# A nanobody against the helical face of a DUF6884 protein

The target was a DUF6884 domain-containing protein from Mycobacteriales, and the sequence used may represent just one of its domains. The binding site was a largely hydrophobic helical surface bordered by loops.

Target sequence: MKGGVLVVVACAAAKREYPAPAAELYCSNHFTFMLTAARSEAADTTRVCGKPAGVAIVSALHGLVDLDTVIAPYDLKMGQPGACGPDLLAAQLCVRRPDEIIAMLPAAYLKALSAGVHLVNEAGIADIVLMDAFEAAPGIGYQRGVAASLLRNAGSIGTARLASIEVDSADG

Starting nanobody (VHH): QLQLVESGGGLVQAGGSLRLSCTASGSTSFMGWFRQGPGKEREFVAVIYIRFGLPYYVDSVKGRFTISRDNAKNTLYLQMNSLKSEDTAVYYCAAISSNGDYRFYWGKGTRVTVSS

Predicted structure:
């Protein structure tokens, strides 16, 4: 229940037309690349540190979503009315209470998540350490470089996949 | 300043039921119940995100506790059924105001004691 490491990635605008597990719903090349890097980081963390580690998605509509949770397609971007805010994220973090979050997120998603983490920490509900994986690499091109580095350190993913991934909007 | 007033605590035998109430003095986007047992850290029990009406429960109370809200009265309820001695605690109402200040507000708590 409590503890462990949670690696988080953002949803994407491109979605399948039918309900699917969250990991399969978002179908952009950028999302798939980031998810693969996040899974590699979680696996490496468990192998090296012996801590439970997993991956979740920050959905503009649903907040934190497990990879296997079936959700329907939606058309909502972070920052729009009705989008996930710090209050929803705080509610979900009350339940999850990871020790650490490794955020592979665009700025708008990171801002909301950081505020949610602050809420639960200041309230004494949790003591979560939030690490921004992209702190030294704020642009999307630099973020993909960080993700590629994570993949190389944990073992390689096929070069053809990396070469074919196009940069698109990370915000869904 | 958001104010939260709890009521409904008391002494009940194991297997029994209680309903807690919490009235907020203003609009909330998040409300929930937390509890602190003797010598224990405060723990999450149940929360509701008001916009969607989505409840979340700690595993130990799923199927036994039901969180609900009366929006017209700004009142949060916790229906506690099949109570166990491990449910003995001070129960606190918590909320985040919808005014955008993004901080937790806490009630003073209401004591629940479950006797065997």
């Amino acid at each position: 229940m409590k503890g462990g490491v949670l690696v988080v990635v953002a949803c994407a605008a491109a979605k399948r037309e039918y309900p699917a597990p969250a990991a399969e719903l978002y179908c952009s090349n950028h999302f798939t690349f980031m998810l693969t890097a996040a899974r590699s980081e979680a696996a490496d963390t468990t192998r090296v540190c012996g801590k439970p580690a997993g991956v979740a998605i920050v959905s503009a509509l649903h907040g934190l979503v497990d990879l296997d949770t079936v959700i329907a397609p939606y058309d909502l971007k972070m920052g729009q009315p009705g989008a996930c805010g710090p209050d929803l994220l705080a509610a979900q973090l009350c339940v999850r209470r990871p020790d650490e979050i490794i955020a592979m997120l665009p700025a708008a998603y990171l801002k909301a998540l950081s505020a949610g983490v602050h809420l639960v920490n200041e309230a004494g509900i949790a003591d979560i350490v939030l690490m921004d994986a992209f702190e030294a690499a704020p642009g999307i091109g630099y973020q993909r470089g960080v993700a590629a580095s994570l993949l190389r350190n944990a073992g390689s993913i096929g070069t053809a996949r990396l070469a074919s991934i196009e940069v698109d909007s990370a915000d869904g | 300043q958001l104010q939260l007033v709890e009521s409904g605590g008391g002494l009940v035998q194991a297997g029994g039921s209680l309903r807690l109430s919490c009235t907020a003095s203003g609009s909330t986007s998040f409300m929930g119940w937390f509890r602190q047992g003797p010598g224990k850290e405060r723990e999450f029990v149940a929360v509701i995100y008001i916009r969607f009406g989505l409840p979340y429960y700690v595993d130990s109370v799923k199927g036994r506790f039901t969180i609900s809200r009366d929006n017209a009265k700004n009142t949060l309820y916790l229906q506690m059924n099949s109570l166990k001695s491990e449910d003995t605690a001070v129960y606190y109402c918590a909320a985040i105001s919808s005014n955008g200040d993004y901080r937790f507000y806490w009630g003073k708590g209401t004591r629940v004691t479950v006797s065997s």

Residues are numbered sequentially along each chain, without an antibody numbering scheme. All structures and effects on binding came from computation, not experiment.

In the starting model, the nanobody's F30, F34, F44 and Y56 covered the target helix around A91, C94 and V95. Its S29 and Y49 hydrogen-bonded to target D87, with binder I96 packed alongside, while its R51 reached target G82 in the adjoining loop. Binder Y102, F104 and W106 lay across target P86, L119, A123 and I125. Each mutant was built on and compared with the reference, meaning the best design up to that point.

## The G82 loop, D87 and the L119 patch of the target

The double mutant R51L/F104M had a much lower predicted affinity than the start. Binder R51 had hydrogen-bonded to the backbone of target G82, and binder F104 had rested on target L119, A123 and I125. Leucine cannot make that side-chain bond, and methionine lacks a broad, rigid ring. The mutant could not be placed reliably on the target, however, and neither mutation could be blamed individually.

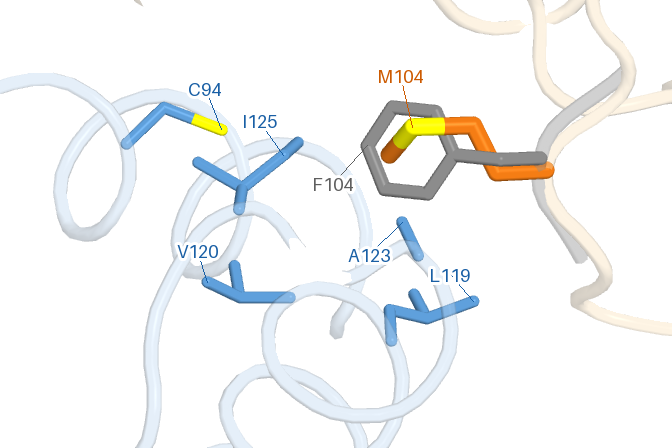
F104M beside target L119, A123 and I125, with the old side chain in gray, the new one in orange and target residues in blue. In every panel, a dashed line is a polar contact in that particular model; the text goes by what most predictions agree on, which may be fewer bonds.

Y49F was expected to reduce affinity. The ring still lay against target L88, but the hydrogen bond and packing with target D87 were gone, and binder F34 and F44 both lost touch with target C94. The hydroxyl may have helped seat the nanobody along the helix, since its removal was felt some distance away.

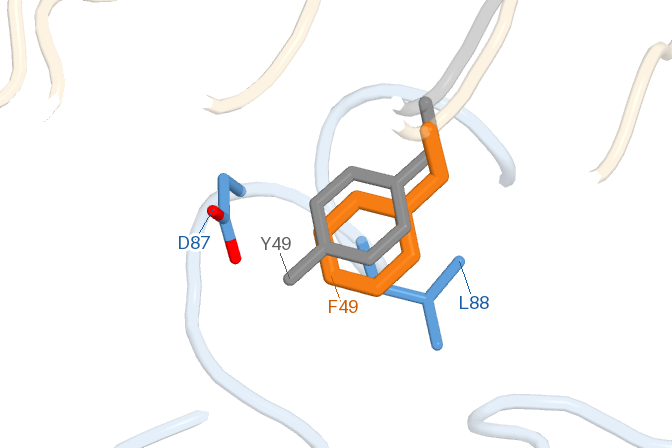
Y49F next to target D87 and L88.

With F104V, predicted affinity was far lower, and no dependable binding geometry emerged. Valine is hydrophobic, but it is short and branches close to the backbone. It probably could not span target L119, A123 and I125 as the phenylalanine had.

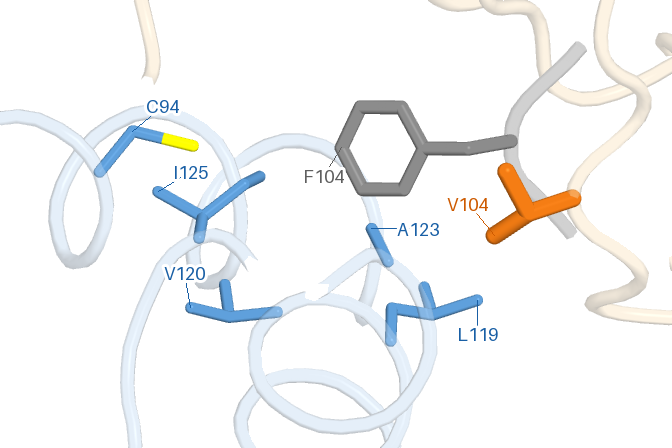
F104V and the target patch around L119, A123 and I125.

Y102G lowered predicted affinity. The tyrosine had lain against target P86 and L119, whereas the glycine mutant's position on the target was uncertain. Glycine removes the whole packing surface and can also loosen the nanobody's CDR3 loop, so either effect could have contributed.

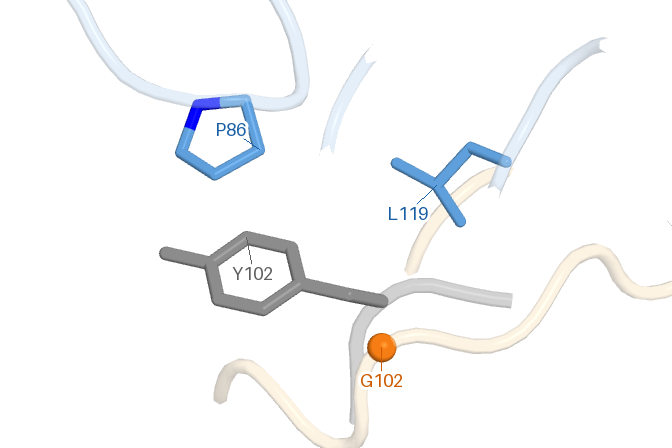
Y102G with target P86 and L119.

R51P was expected to enhance affinity greatly, and this mutant became the reference. The arginine's packing and backbone hydrogen bond at target G82 disappeared, and proline made no persistent contact in return, so the contacts did not explain the gain. Proline may have held the nanobody's CDR2 loop in a favorable shape. That would be compatible with the earlier result for leucine, which imposes no such restraint, although that mutant also carried F104M.

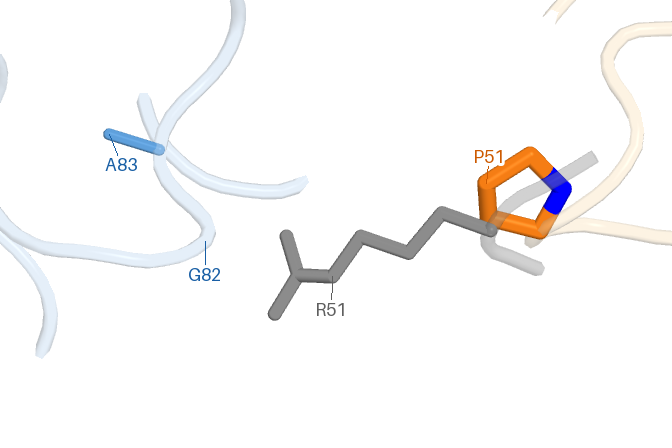
R51P near target G82 and A83.

## Around target D87, L88 and the neighboring loops

On the P51 background, Y49T/Y102N gave a much lower predicted affinity. In the reference, binder Y49 packed against target D87 and L88, now without its hydrogen bond, and binder Y102 lay against target P86 and D87. The mutant yielded no trustworthy model of the complex. Exchanging both rings for small polar groups plausibly stripped away the packing around D87, but their separate costs were unknown.

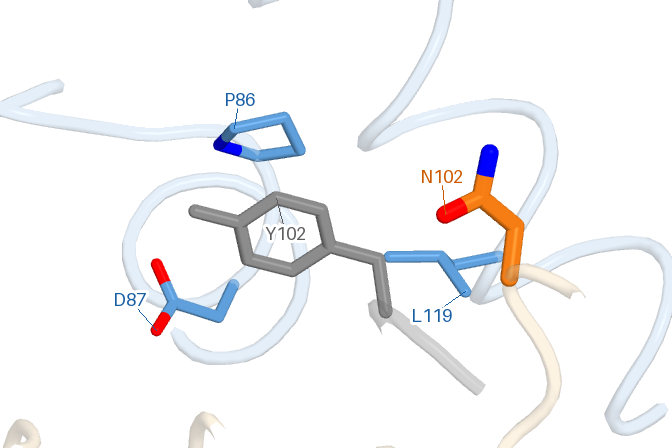
Y102N alongside target P86, D87 and L119.

Y49H on its own was expected to reduce affinity sharply. Yet histidine kept the packing with target D87 and L88 and even hydrogen-bonded to D87. Elsewhere, binder V47 and Y56 picked up target A91 and Q92, respectively, while binder F52 lost target H62. These changes did not readily account for so large a drop, but they suggested that a bond to D87 was no substitute for the larger tyrosine ring.

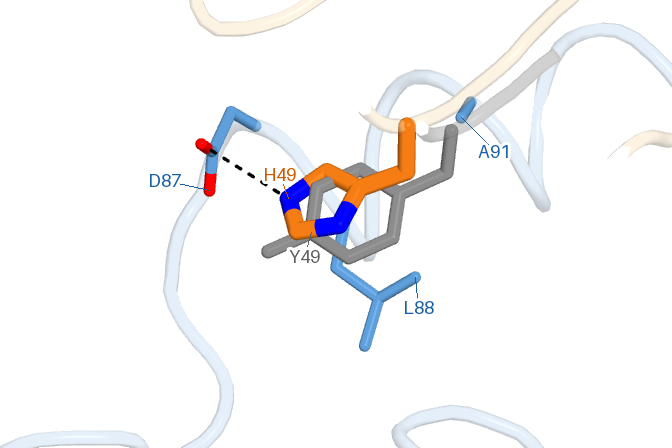
Y49H beside target D87, L88 and A91.

F52R raised predicted affinity and was carried forward with P51. The phenylalanine had contacted target H62 and L88, whereas arginine lay against target L61 and hydrogen-bonded to its backbone. A long side chain ending in hydrogen-bond donors is well suited to reaching a loop carbonyl, which may explain the benefit. The wider interface shifted too: binder F30 gained target A90, binder V47 and Y56 gained target A91, and binder W106 lost target I125.

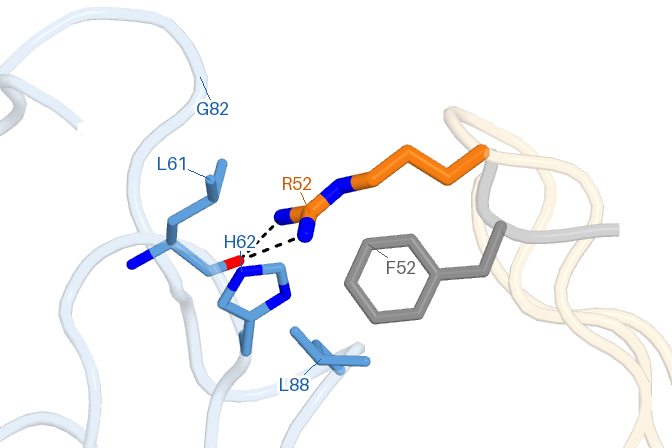
F52R among target L61, H62, G82 and L88.

For Y49R, predicted affinity was far below that of the new reference. The tyrosine had packed against target D87 and L88, and the arginine mutant had no convincing docked arrangement. A positive charge beside an aspartate might seem attractive, but this position apparently depended more on the shape of tyrosine than on charge pairing.

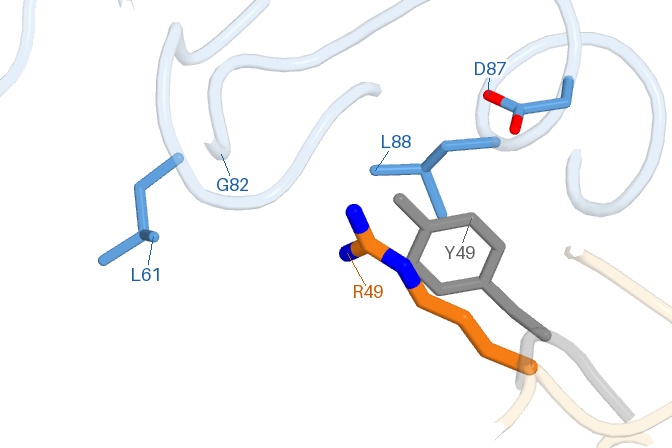
Y49R with target L61, G82, D87 and L88.

## The target helix from L88 to V95

Together, V47W/Y56M were expected to reduce affinity substantially. Tryptophan touched target A91 just as valine had, but methionine kept only V95 from the tyrosine's footprint on target A91, Q92 and V95. Binder F30 also lost target A90. A new salt bridge from binder E41 to target R97 did not compensate, nor did new packing of binder Y102 against target L119 and binder F104 against target V120. Lost coverage of the helix was a plausible cause, though the bulk of tryptophan could also have mattered.

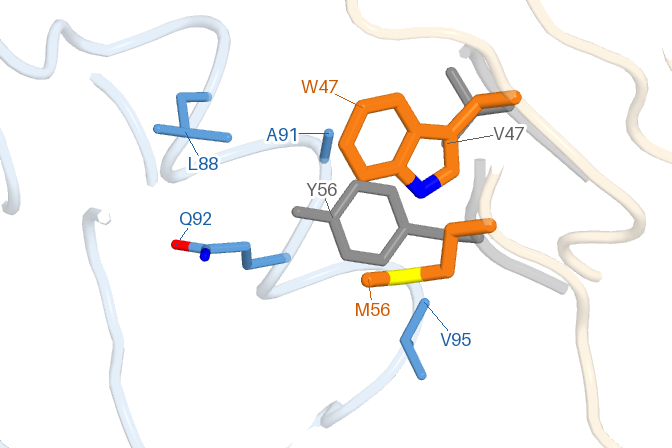
V47W/Y56M along target L88, A91, Q92 and V95.

The single mutation Y56V left predicted affinity much lower. Valine, like methionine, reached only target V95, giving up A91 and Q92. Binder F30, F44 and V47 lost their contacts with target A90, C94 and A91, respectively, while binder Y102 gained target L119 and binder F104 gained target C94 and V120. With position 56 isolated, the result suggested that tyrosine's reach across successive helical turns mattered more than extra packing by CDR3.

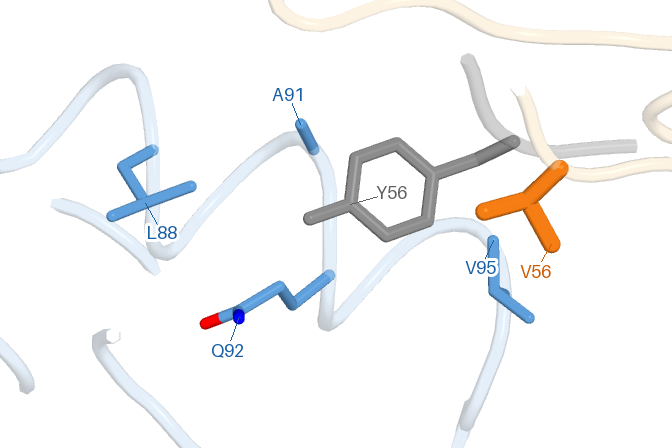
Y56V facing target L88, A91, Q92 and V95.

L54M was expected to reduce affinity. Leucine had only grazed target L88, and methionine found no lasting partner, although binder R52 gained a hydrogen bond to the backbone of target G82. The contacts offered little explanation, and leucine may instead have helped to shape CDR2.

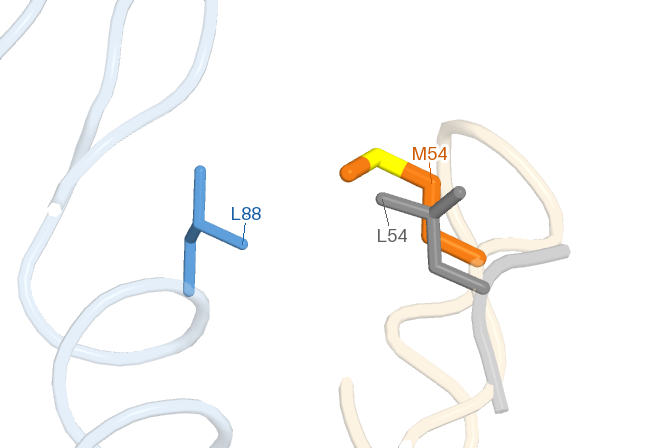
L54M near target L88.

## The target's L119 patch, L61 loop and helix at A91

Combining Y49R/F104Y made predicted affinity far lower. Binder Y49 had covered target D87 and L88, and binder F104 had covered target L119, A123 and I125, but the mutant complex was too uncertain to interpret. A hydroxyl might be poorly accommodated on that nonpolar patch. Since Y49R alone had already caused a large predicted loss, however, this mutant said little about tyrosine at 104.

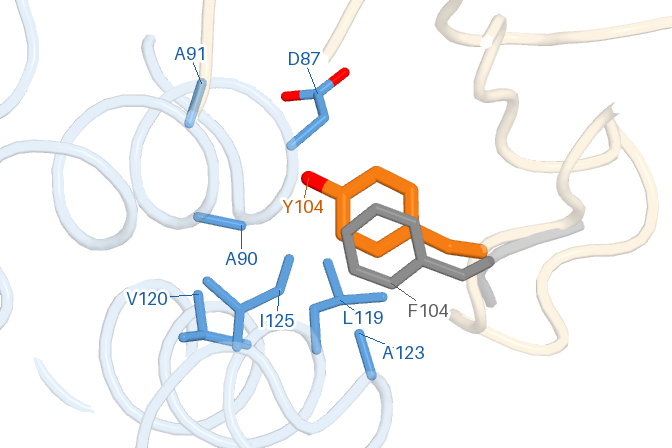
F104Y with target residues including L119, V120, A123 and I125.

After I96M, predicted affinity was lower than the reference's. Methionine retained the contact with target D87 and extended to target L119. Binder Y102 also reached that leucine, and binder Y56 gained a hydrogen bond to target Q92. These additions did not explain a loss, though ordering a flexible methionine in place of a β-branched isoleucine may have cost more than they returned.

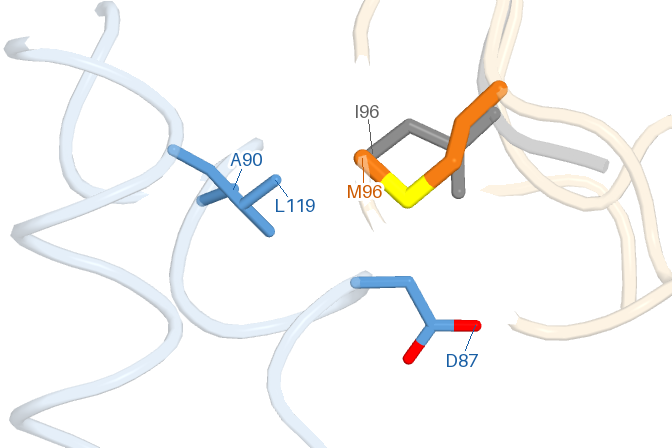
I96M beside target D87, A90 and L119.

R52S/F104M left predicted affinity essentially unchanged, and the reference was retained. Serine gave up arginine's hydrogen bond and packing at target L61, while methionine kept target L119 but lost A123 and I125. Target A123 instead received a backbone hydrogen bond from binder R42 and packing from binder W106, which may have offset those losses. Neither R52 nor an aromatic ring at 104 was therefore indispensable in this combination, and the earlier R51L/F104M result could not simply be assigned to methionine.

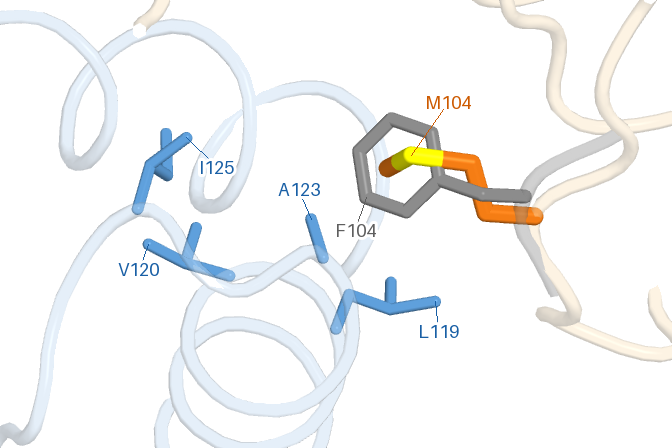
F104M against target L119, V120, A123 and I125.

R52L was expected to reduce affinity. Leucine only brushed target L61 and could not replace arginine's hydrogen bond to its backbone. With phenylalanine also less favorable than arginine, and serine tolerated in a double mutant, this edge of the interface seemed to prefer a polar side chain to a hydrophobic one.

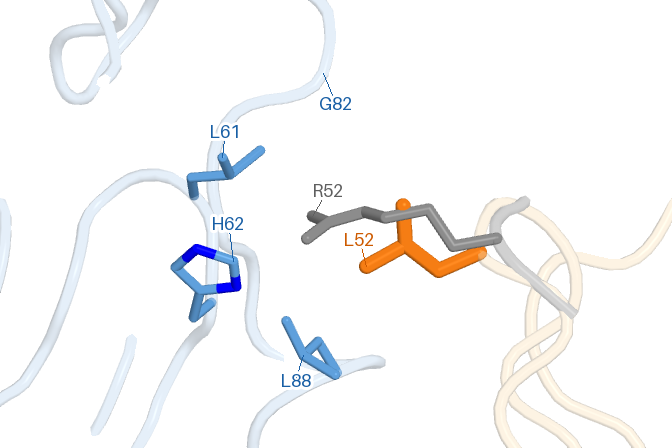
R52L near target L61, H62, G82 and L88.

F30L/R103Y gave a higher predicted affinity, and both mutations were kept. Leucine at 30 retained target A91 but let go of A90, while tyrosine at 103 made only glancing contact with target L119, as arginine had. Binder W106 gained target A123, and binder F104 lost target I125. These modest shifts gave no clear explanation. A smaller side chain against the helix or the removal of a charge from CDR3 might have helped, but neither mutation was tested alone.

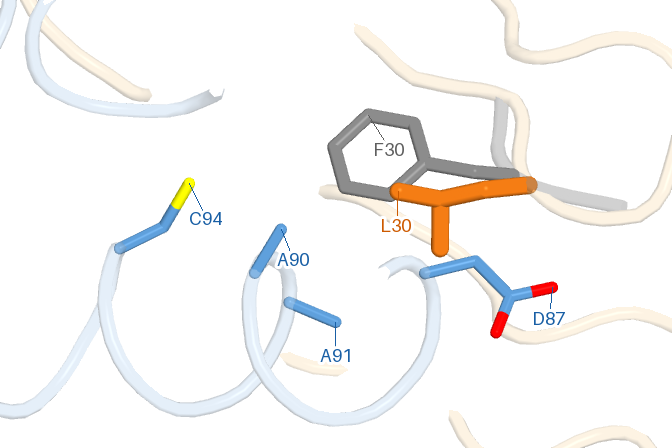
F30L beside target D87, A90, A91 and C94.

## The interface as a whole

The best design of the series was F30L/R51P/F52R/R103Y. Its predicted affinity was much higher than that of the start, and its interface was modelled with confidence.

Final sequence: QLQLVESGGGLVQAGGSLRLSCTASGSTSLMGWFRQGPGKEREFVAVIYIPRGLPYYVDSVKGRFTISRDNAKNTLYLQMNSLKSEDTAVYYCAAISSNGDYYFYWGKGTRVTVSS

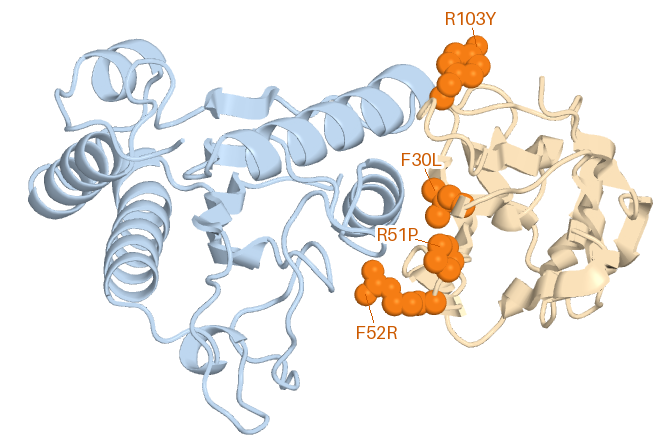
The whole final complex, with the target in pale blue, the binder in pale orange and side chains that differ from the start as orange spheres.

The predictions favored a binder that laid aromatic side chains along the target helix. The clearest cases were binder Y49 over target D87 and L88, and binder Y56 across target L88, A91, Q92 and V95, with support from binder Y102 near target P86. The target's L119 patch appeared to need a hydrophobic side chain with reach at binder position 104, either phenylalanine or, in one combination, methionine. Binder S29, bonded to target D87, and binder F34 and F44, around target C94, were present in both the starting and final interfaces but were never varied.

Around this core, the predictions favored proline at binder position 51, arginine at 52 reaching the backbone of target L61, leucine at 54, isoleucine at 96, and L30 paired with Y103. They argued against replacing Y49 even with a potential partner for target D87, shrinking Y56 or Y102, putting valine at 104, or using a hydrophobic residue at 52. Added contacts alone were a poor guide: several mutants gained them while losing predicted affinity, and the largest predicted gain came from a proline that made no lasting contact with the target.